Scientist: A tyrosine on one of the target's helices is ringed by side chains from the starting nanobody. The target is an Activator of Hsp90 ATPase homologue 1/2-like C-terminal domain-containing protein.

Its sequence is: MNETKTTELTVKRTIPATPAQVYDAWLDHKSPGSPWHGTARAIVNPVVDGLFYHSVDHAGRSWAHYGRFVALEPAKRIQHTLMSEATRGLESVVTVTLEARGSDTEVTLRHTNVPDDELGRMHAEGWGYVLGAIAERFAKR

The starting nanobody is: EVQLVESGGGLVQAGESLRLSCAASGSIADMLKVGWYRQPPGKQREGVAAIFSGWFVYYAESVKGRFAISKANAKNTVYLQMNSLRPEDTAVYYCKVKVKGVDYWGQGTQVTVSS

In silico complex, binder last:
């Protein structure tokens, strides 16, 4: 009868690029700024119902991360699931919404169905770093 | 309480390598986040690399492919391998760990890269 309590996380960042540029950077795992860039054994099939897999290696271990693309709306929205050891058997969902702000984009990342524990809540900080990496890429012309 | 002892800084020529170490002491549970930050002369402190245990390894774009963060859990030690160093990597480097929700910072170690 144990229920895993869940929470949702929201991270926002204004990025000095158009929504189309941010959308493409997010999905191109071979380009700097993509959340999958630089991870081990990344396989990313960015079509609706396409799958992704990658691993993060540290301390002699590989930490698998995988999911399925749920929605892909060019220049507007990316939605995918995310499963890992940190999601504890839950199917968490990441939704990235892109809104134009003049020549910039306000990115809103919402991560739902995340276990409500320290490791789960820490994903907000990690997503902050991911969004910061994209912002840094475009801040240099 | 956690104390952090950094080592491995110094003066090197561009293109050379350095390995920074950060040994944590005191009472340690699992380190859920460990990372390296740097403060270049006259600039704000910036993130360099971080491990979010079980999920994510972050690198600043300026160091990706050249720097590698790693962690030796048995020794409570975090490393930063810095290859192909450039003059713009000159900075005071700090390690940071998170233990039971509290952030702890090292005192910093100077890295100077001459051309």
């Amino acid at each position: 009868m144990n229920e895993t309590k869940t929470t949702e996380l929201t991270v926002k960042r204004t990025i000095p690029a158009t929504p189309a540029q941010v959308y493409d950077a997010w999905l191109d795992h071979k380009s700097p700024g993509s959340p999958w860039h630089g991870t081990a054994r990344a396989i990313v099939n960015p079509v609706v119902d396409g799958l992704f897999y990658h691993s993060v290696d540290h301390a002699g271990r590989s930490w698998a991360h995988y999911g399925r693309f749920v929605a892909l709306e060019p220049a507007k929205r990316i939605q995918h699931t995310l499963m890992s050891e940190a999601t504890r058997g839950l199917e968490s969902v990441v939704t990235v919404t892109l809104e134009a702000r003049g020549s910039d984009t306000e990115v809103t990342l919402r991560h739902t169905n995340v276990p409500d524990d320290e490791l789960g809540r820490m994903h907000a900080e990690g997503w902050g770093y991911v969004l910061g990496a994209i912002a840094e890429r475009f801040a240099k012309r | 309480e956690v104390q952090l002892v950094e080592s491995g800084g110094g003066l090197v020529q561009a293109g050379e390598s350095l390995r920074l170490s950060c040994a944590a002491s005191g009472s340690i549970a699992d380190m859920l986040k460990v990372g390296w930050y740097r403060q270049p002369p006259g600039k704000q402190r910036e993130g360099v690399a971080a491990i979010f245990s079980g999920w994510f390894v972050y690198y600043a774009e300026s160091v990706k492919g050249r720097f590698a963060i790693s962690k030796a859990n048995a020794k409570n030690t975090v490393y930063l391998q810095m290859n192909s160093l450039r003059p713009e990597d000159t900075a005071v480097y700090y390690c940071k760990v998170k233990v039971k929700g509290v952030d702890y910072w090292g005192q910093g170690t100077q890295v100077t890269v001459s051309s």

How do they meet?

Colleague: Every structure and binding effect here is computed, not measured. Numbering runs sequentially along each chain, not by an antibody scheme. That tyrosine is target Tyr129. Binder Phe52, Phe56 and Tyr58, all in CDR2, rest against it, while binder Lys33 and Tyr37 hydrogen-bond to it. Binder Trp55 nestles among target His65, His123, Gly126 and Trp127, and binder Leu32 lies against target Glu118 and Met122.

Scientist: After Ser53Thr and Trp55Asn, how well does the nanobody bind?

Colleague: Probably far less well than before. Binder Ser53 only grazes target His58 and Leu119, but Trp55 fills a largely aromatic pocket, and the variant has no reliable predicted pose. A small polar asparagine plausibly fills that pocket poorly, though the two edits aren't separated.

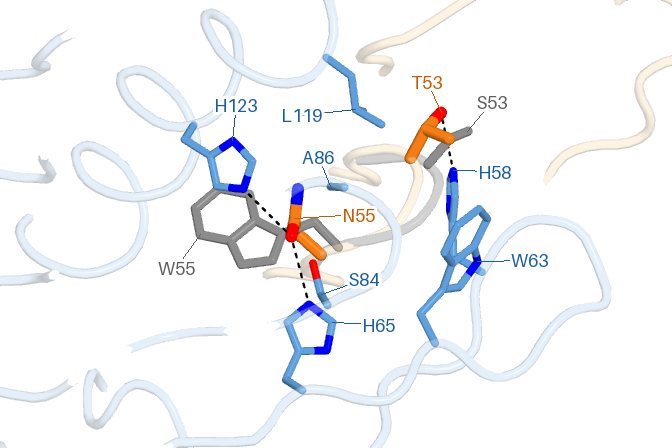
Trp55Asn and Ser53Thr, with old side chains gray, new ones orange and target residues, including His58, His65 and His123, blue. In every panel, a dashed line is a polar contact in that particular model; only those that persist from model to model count as bonds in the text.

Scientist: Up, down or flat: how does Ser53Gly affect binding?

Colleague: Down, by prediction. The serine's light touch on target His58 and Leu119 hardly explains why the variant's placement becomes uncertain. Glycine may make CDR2 too flexible. The starting design remains the current lead.

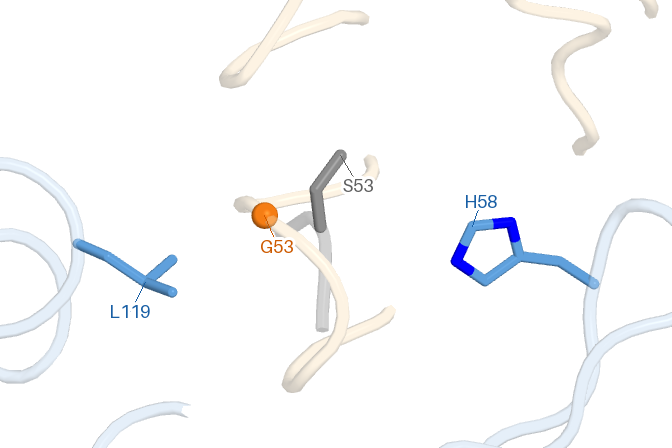
Ser53Gly beside target His58 and Leu119.

Scientist: Following Lys33Met and Gly101Asp, how does the binder compare with the current lead?

Colleague: It is predicted to bind better, and both edits carry forward. In CDR1, Met33 gives up the lysine's salt bridge to target Glu125 and hydrogen bond to target Tyr129, and only brushes the glutamate. In CDR3, Asp101 pairs with target Arg121, where glycine has no lasting contact, and binder Lys96 and Lys98 now bridge to Glu125. Better charge pairing by CDR3 may be the cause, although binder Asp103 also comes near that like-charged glutamate. Neither edit can take sole credit.

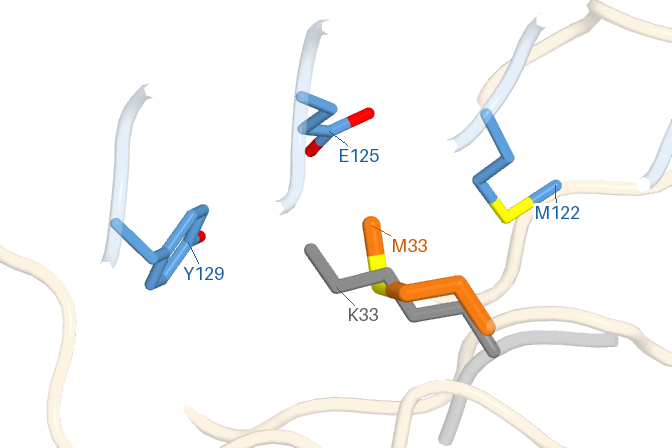
Lys33Met with target Met122, Glu125 and Tyr129.

Scientist: Is binding gained or reduced with Gly54Ala, Trp55Phe and Phe56Trp?

Colleague: Greatly reduced, the prediction says. In the current lead, the backbone of binder Gly54 hydrogen-bonds to target His65, binder Trp55 occupies its pocket, and binder Phe56 covers target Gly126, Tyr129 and Val130. The variant finds no convincing fit. Shrinking one ring while enlarging its neighbour may spoil the shape match, but any of the edits could contribute.

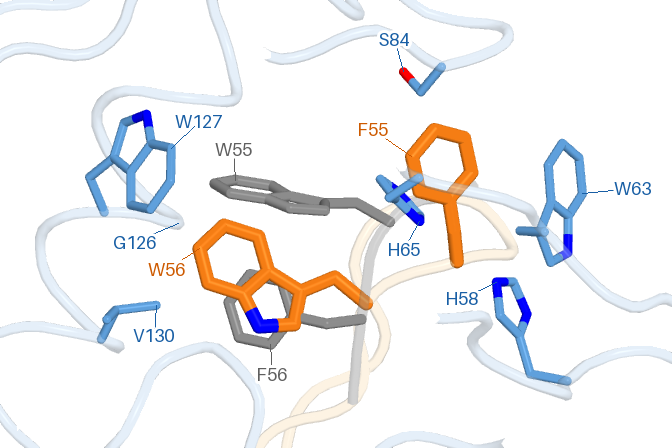
Trp55Phe and Phe56Trp, laid onto the earlier design's pose, near target His65, Trp127 and Val130.

Scientist: What is the expected outcome of Phe52Lys with Tyr58Leu?

Colleague: Probably much diminished binding. Binder Phe52 lies along target Met122, Glu125, Gly126 and Tyr129, and binder Tyr58 also leans on that tyrosine. With both rings gone, no dependable pose emerges. Burying a lysine's charge against this helix may cost more than the nearby glutamate repays.

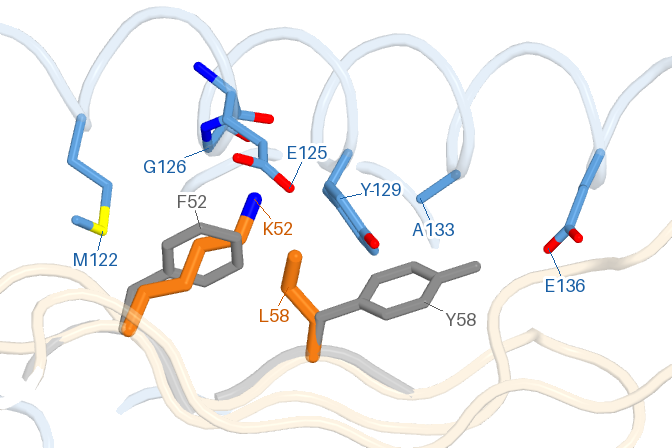
Phe52Lys and Tyr58Leu, laid onto the earlier design's pose, with target Met122, Glu125, Tyr129 and Glu136.

Scientist: What's the likely effect of Leu32Arg and Tyr58Lys?

Colleague: Likely a large loss in binding. Binder Leu32 sits against target Glu118, Leu119 and Met122, and binder Tyr58 against target Tyr129. Long, charged replacements may suit these packing roles badly, though the variant's pose is too uncertain to show how.

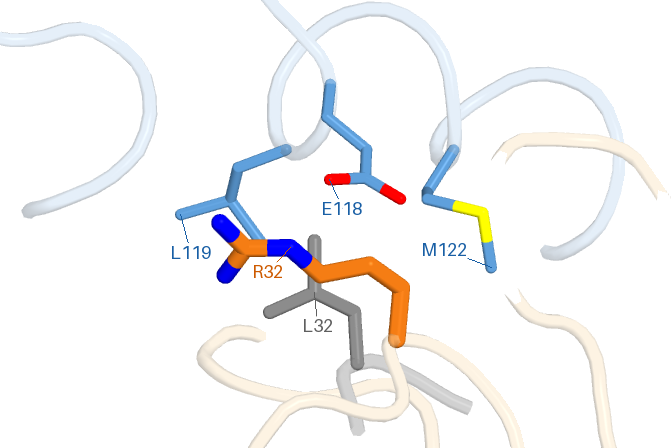
Leu32Arg beside target Glu118, Leu119 and Met122.

Scientist: After Ala50Ile, Ser53Leu and Trp55Ile, how well does it bind?

Colleague: Probably about as well as before. Binder Ile55 loses the tryptophan's packing against target His65, Gly126 and Trp127, but touches target Leu119, Met122 and His123 and makes a backbone hydrogen bond to His65. Binder Ile50 presses on target Tyr129, and binder Leu53 on target His58 and Trp63, where the smaller originals make little contact. Added hydrophobic packing may offset the missing ring. The edits are not kept.

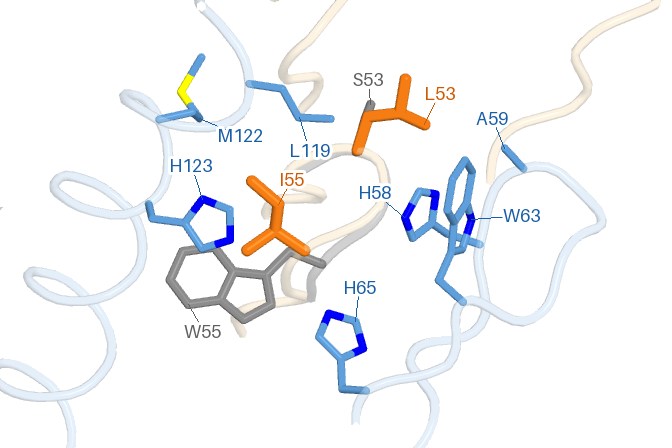
Trp55Ile and Ser53Leu among target His58, Trp63, His65, Leu119 and His123.

Scientist: Leu32Met with Phe52Trp: up, down or flat?

Colleague: Sharply down, as modelled. Binder Leu32 and Phe52 both touch target Met122, and the variant cannot be placed with confidence. Both replacements are hydrophobic, so shape is the likelier problem. Tryptophan may be too bulky against the helix, though the methionine could share the blame.

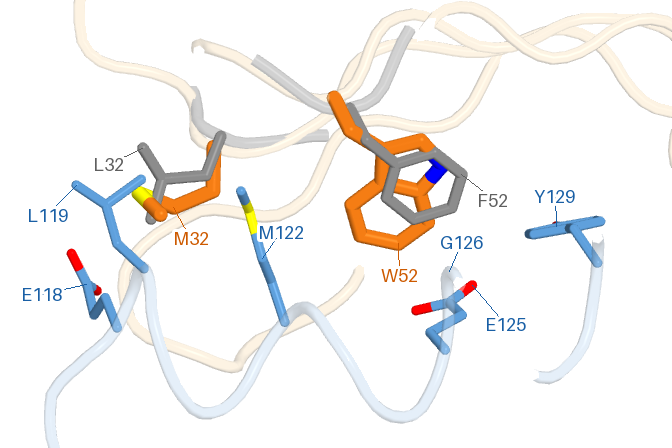
Phe52Trp and Leu32Met with target Leu119, Met122, Gly126 and Tyr129.

Scientist: Following Phe56Glu and Lys100Pro, how does it compare with the current lead?

Colleague: It is predicted to bind far worse. Binder Phe56 covers a mostly nonpolar patch at target Gly126, Tyr129 and Val130, an unlikely home for a carboxylate. The backbone of binder Lys100 hydrogen-bonds to target Glu118, and proline both restricts a backbone and removes its amide hydrogen. Either edit could explain the lack of a settled pose.

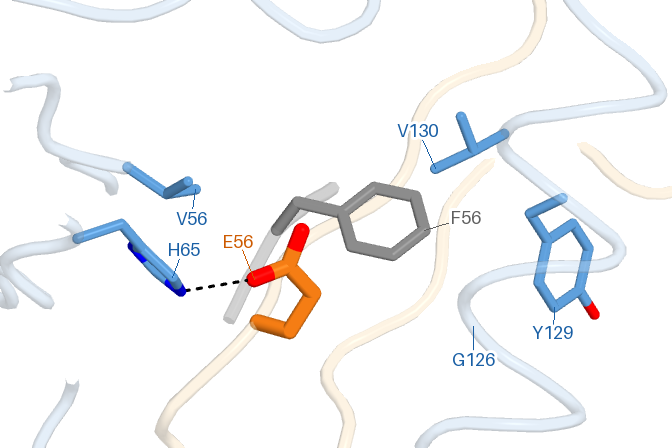
Phe56Glu near target Val56, Gly126, Tyr129 and Val130.

Scientist: Is binding gained or reduced with Phe52Asp and Lys96Tyr?

Colleague: Reduced, and heavily so in the prediction. Aspartate puts a negative charge where the phenylalanine meets target Met122 and Glu125, while tyrosine cannot keep the lysine's salt bridge to that glutamate. No clear binding arrangement results, plausibly from lost packing and charge repulsion together.

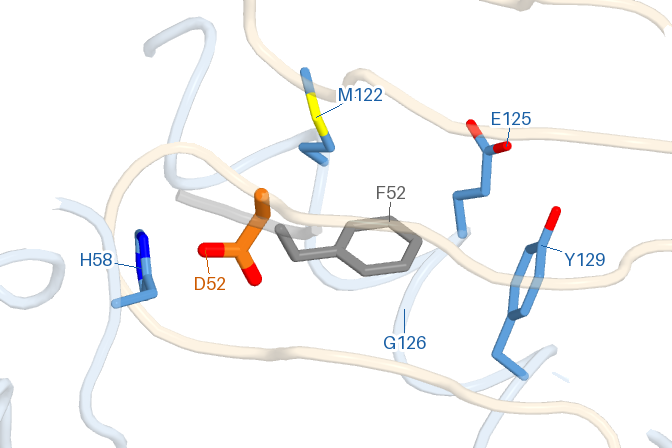
Phe52Asp, laid onto the earlier design's pose, with target Met122, Glu125 and Tyr129.

Scientist: What outcome is expected from Ser53Lys?

Colleague: Probably improved binding. The lysine lies against target Leu119, which serine only skims, and elsewhere binder Tyr58 gains a hydrogen bond to target Glu136. No new salt bridge appears, so the lysine's hydrocarbon stem may matter more than its charge. This variant becomes the current lead.

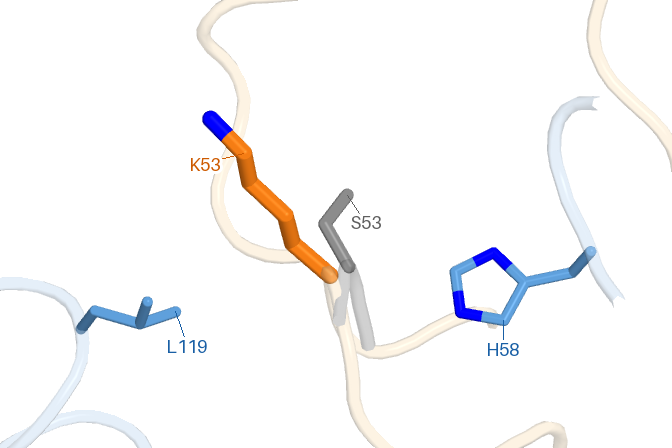
Ser53Lys beside target His58 and Leu119.

Scientist: What's the likely effect of Gly54Thr?

Colleague: Likely no real change in predicted binding. Threonine adds packing against target Trp63 and Leu119 and keeps the backbone hydrogen bond to target His65. It loses the one to target His58, however, and binder Tyr58 lets go of target Glu136. Gains and losses seem to cancel, and the current lead stands.

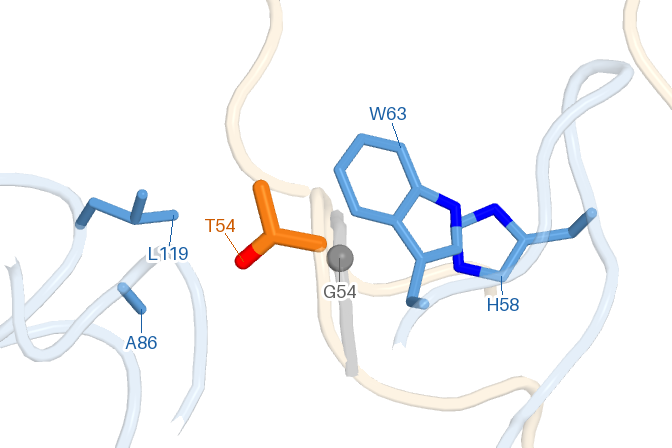
Gly54Thr with target His58, Trp63, Ala86 and Leu119.

Scientist: After Gly54Glu and Tyr58Trp, how well does it bind?

Colleague: Probably less well than before. Binder Glu54 packs much as threonine does, but brings its charge near target Glu85. Binder Trp58 still meets target Tyr129 but lacks the hydrogen bond to target Glu136, and binder Tyr37 stops packing against Tyr129. Repulsion and the altered ring packing may both contribute.

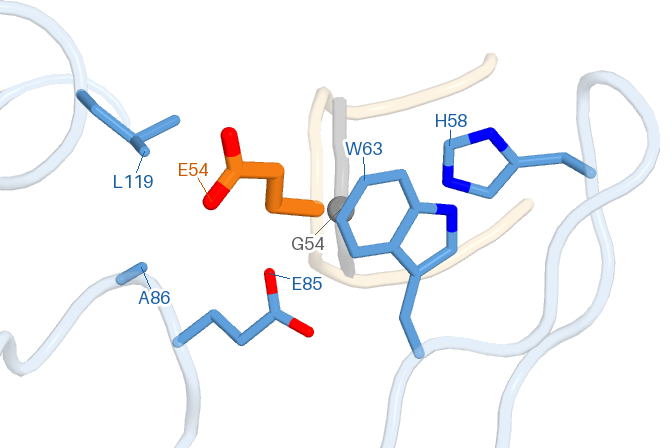
Gly54Glu near target Trp63, Glu85 and Leu119.

Scientist: Up, down or flat for Leu32Thr, Met33Ile and Gly54Thr together?

Colleague: Up, by prediction, making this the current lead. Binder Thr32 keeps the leucine's contacts with target Glu118 and Leu119 and adds target Met122. Binder Ile33 settles against target Met122 and Glu125, where methionine makes only glancing contact with the helix. Binder Thr54 again meets target Trp63 and Leu119, and the bond to target Glu136 again disappears, while the backbone of binder Trp55 gains one to target His58. Since Gly54Thr alone is neutral, the CDR1 pair probably helps, perhaps in concert with it.

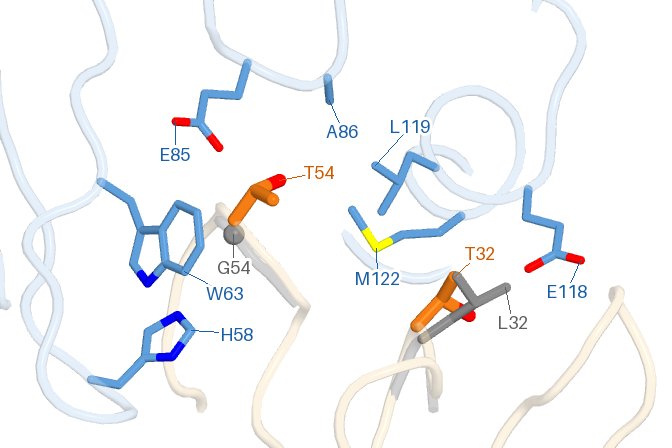
Gly54Thr and Leu32Thr with target Trp63, Glu118, Leu119 and Met122.

Scientist: Following Tyr58Phe, Asp101Ser and Asp103Glu, how does the binder compare?

Colleague: It is expected to bind worse than the current lead. Binder Phe58 still rests on target Tyr129, and binder Glu103 remains an acid near target Glu125. The clearest change is that binder Ser101 loses the salt bridge to target Arg121, merely brushing it and target Glu118. That is the likeliest cause, though it isn't isolated.

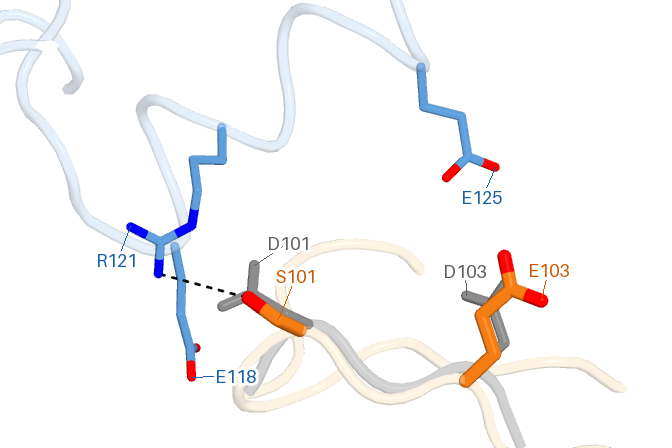
Asp101Ser and Asp103Glu with target Glu118, Arg121 and Glu125.

Scientist: Is binding gained or reduced with Lys100His?

Colleague: Neither; predicted binding is about the same. Histidine touches target Glu118 as lysine does, and adds a hydrogen bond to it. Such a bond may gain little when it must compete with water. The current lead keeps its lysine.

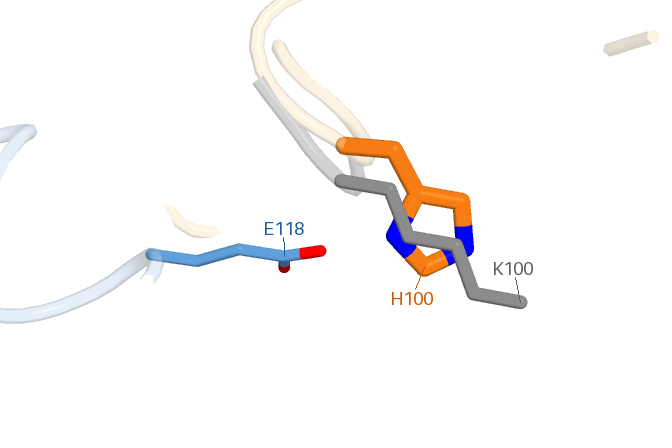
Lys100His beside target Glu118.

Scientist: What is the expected outcome of Phe52Val and Val99Tyr?

Colleague: Probably improved binding, and both edits are kept. Binder Val52 retains target Met122 and Tyr129, but gives up target Glu125, Gly126 and a backbone hydrogen bond to target His58. Binder Ala50 now reaches Tyr129, binder Lys98 rests against Glu125, and binder Tyr58 regains its bond to target Glu136. Meanwhile binder Ile51 and Trp55 lose their contacts with His58, and Trp55 leaves Met122. A smaller side chain may let the nanobody seat differently. Binder position 99 makes no persistent contact before or after, so the contacts don't explain any part it plays.

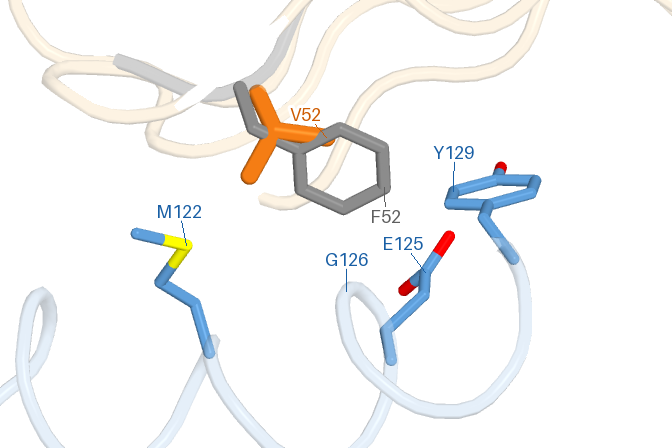
Phe52Val with target Met122, Glu125, Gly126 and Tyr129.

Scientist: Which design is best overall?

Colleague: That last variant, predicted to bind far better than the start, with a confidently modelled interface. Relative to the start it carries Leu32Thr, Lys33Ile, Phe52Val, Ser53Lys, Gly54Thr, Val99Tyr and Gly101Asp.

Its sequence is: EVQLVESGGGLVQAGESLRLSCAASGSIADMTIVGWYRQPPGKQREGVAAIVKTWFVYYAESVKGRFAISKANAKNTVYLQMNSLRPEDTAVYYCKVKYKDVDYWGQGTQVTVSS

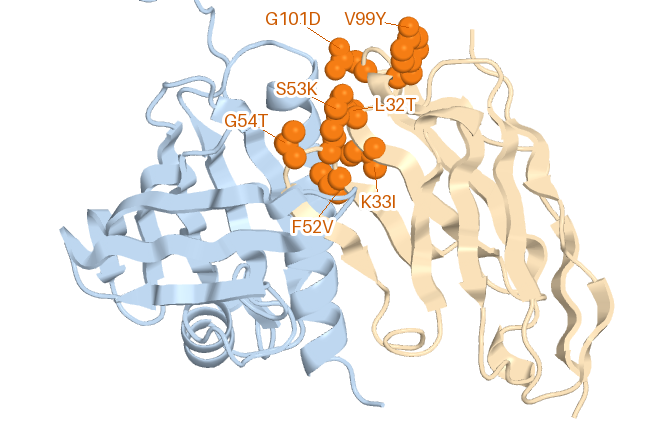
The whole final complex, with the target pale blue, the binder pale orange and side chains that differ from the start as orange spheres.

Scientist: So what does this target want from a binder?

Colleague: The predictions favor a hydrophobic CDR2 core, with binder Trp55 in the pocket by target His65 and Trp127, and binder Phe56 and Tyr58 around target Tyr129. Isoleucine at binder position 55 is tolerated alongside added packing nearby. Binder position 52 suits valine or phenylalanine, 53 a lysine reaching target Leu119, and 54 glycine or threonine. In CDR1, they favor the branched pair Thr32 and Ile33 against target Met122. In CDR3, they favor complementary charges: binder Asp101 for target Arg121, and binder Lys96 and Lys98 for target Glu125.

They disfavor glycine at binder position 53. Less certainly, because the edits come in groups, they disfavor charges at binder positions 32, 52, 56 and 58, an acid at 54, asparagine at 55, tryptophan at 52, 56 or 58, and giving up the CDR3 salt bridges.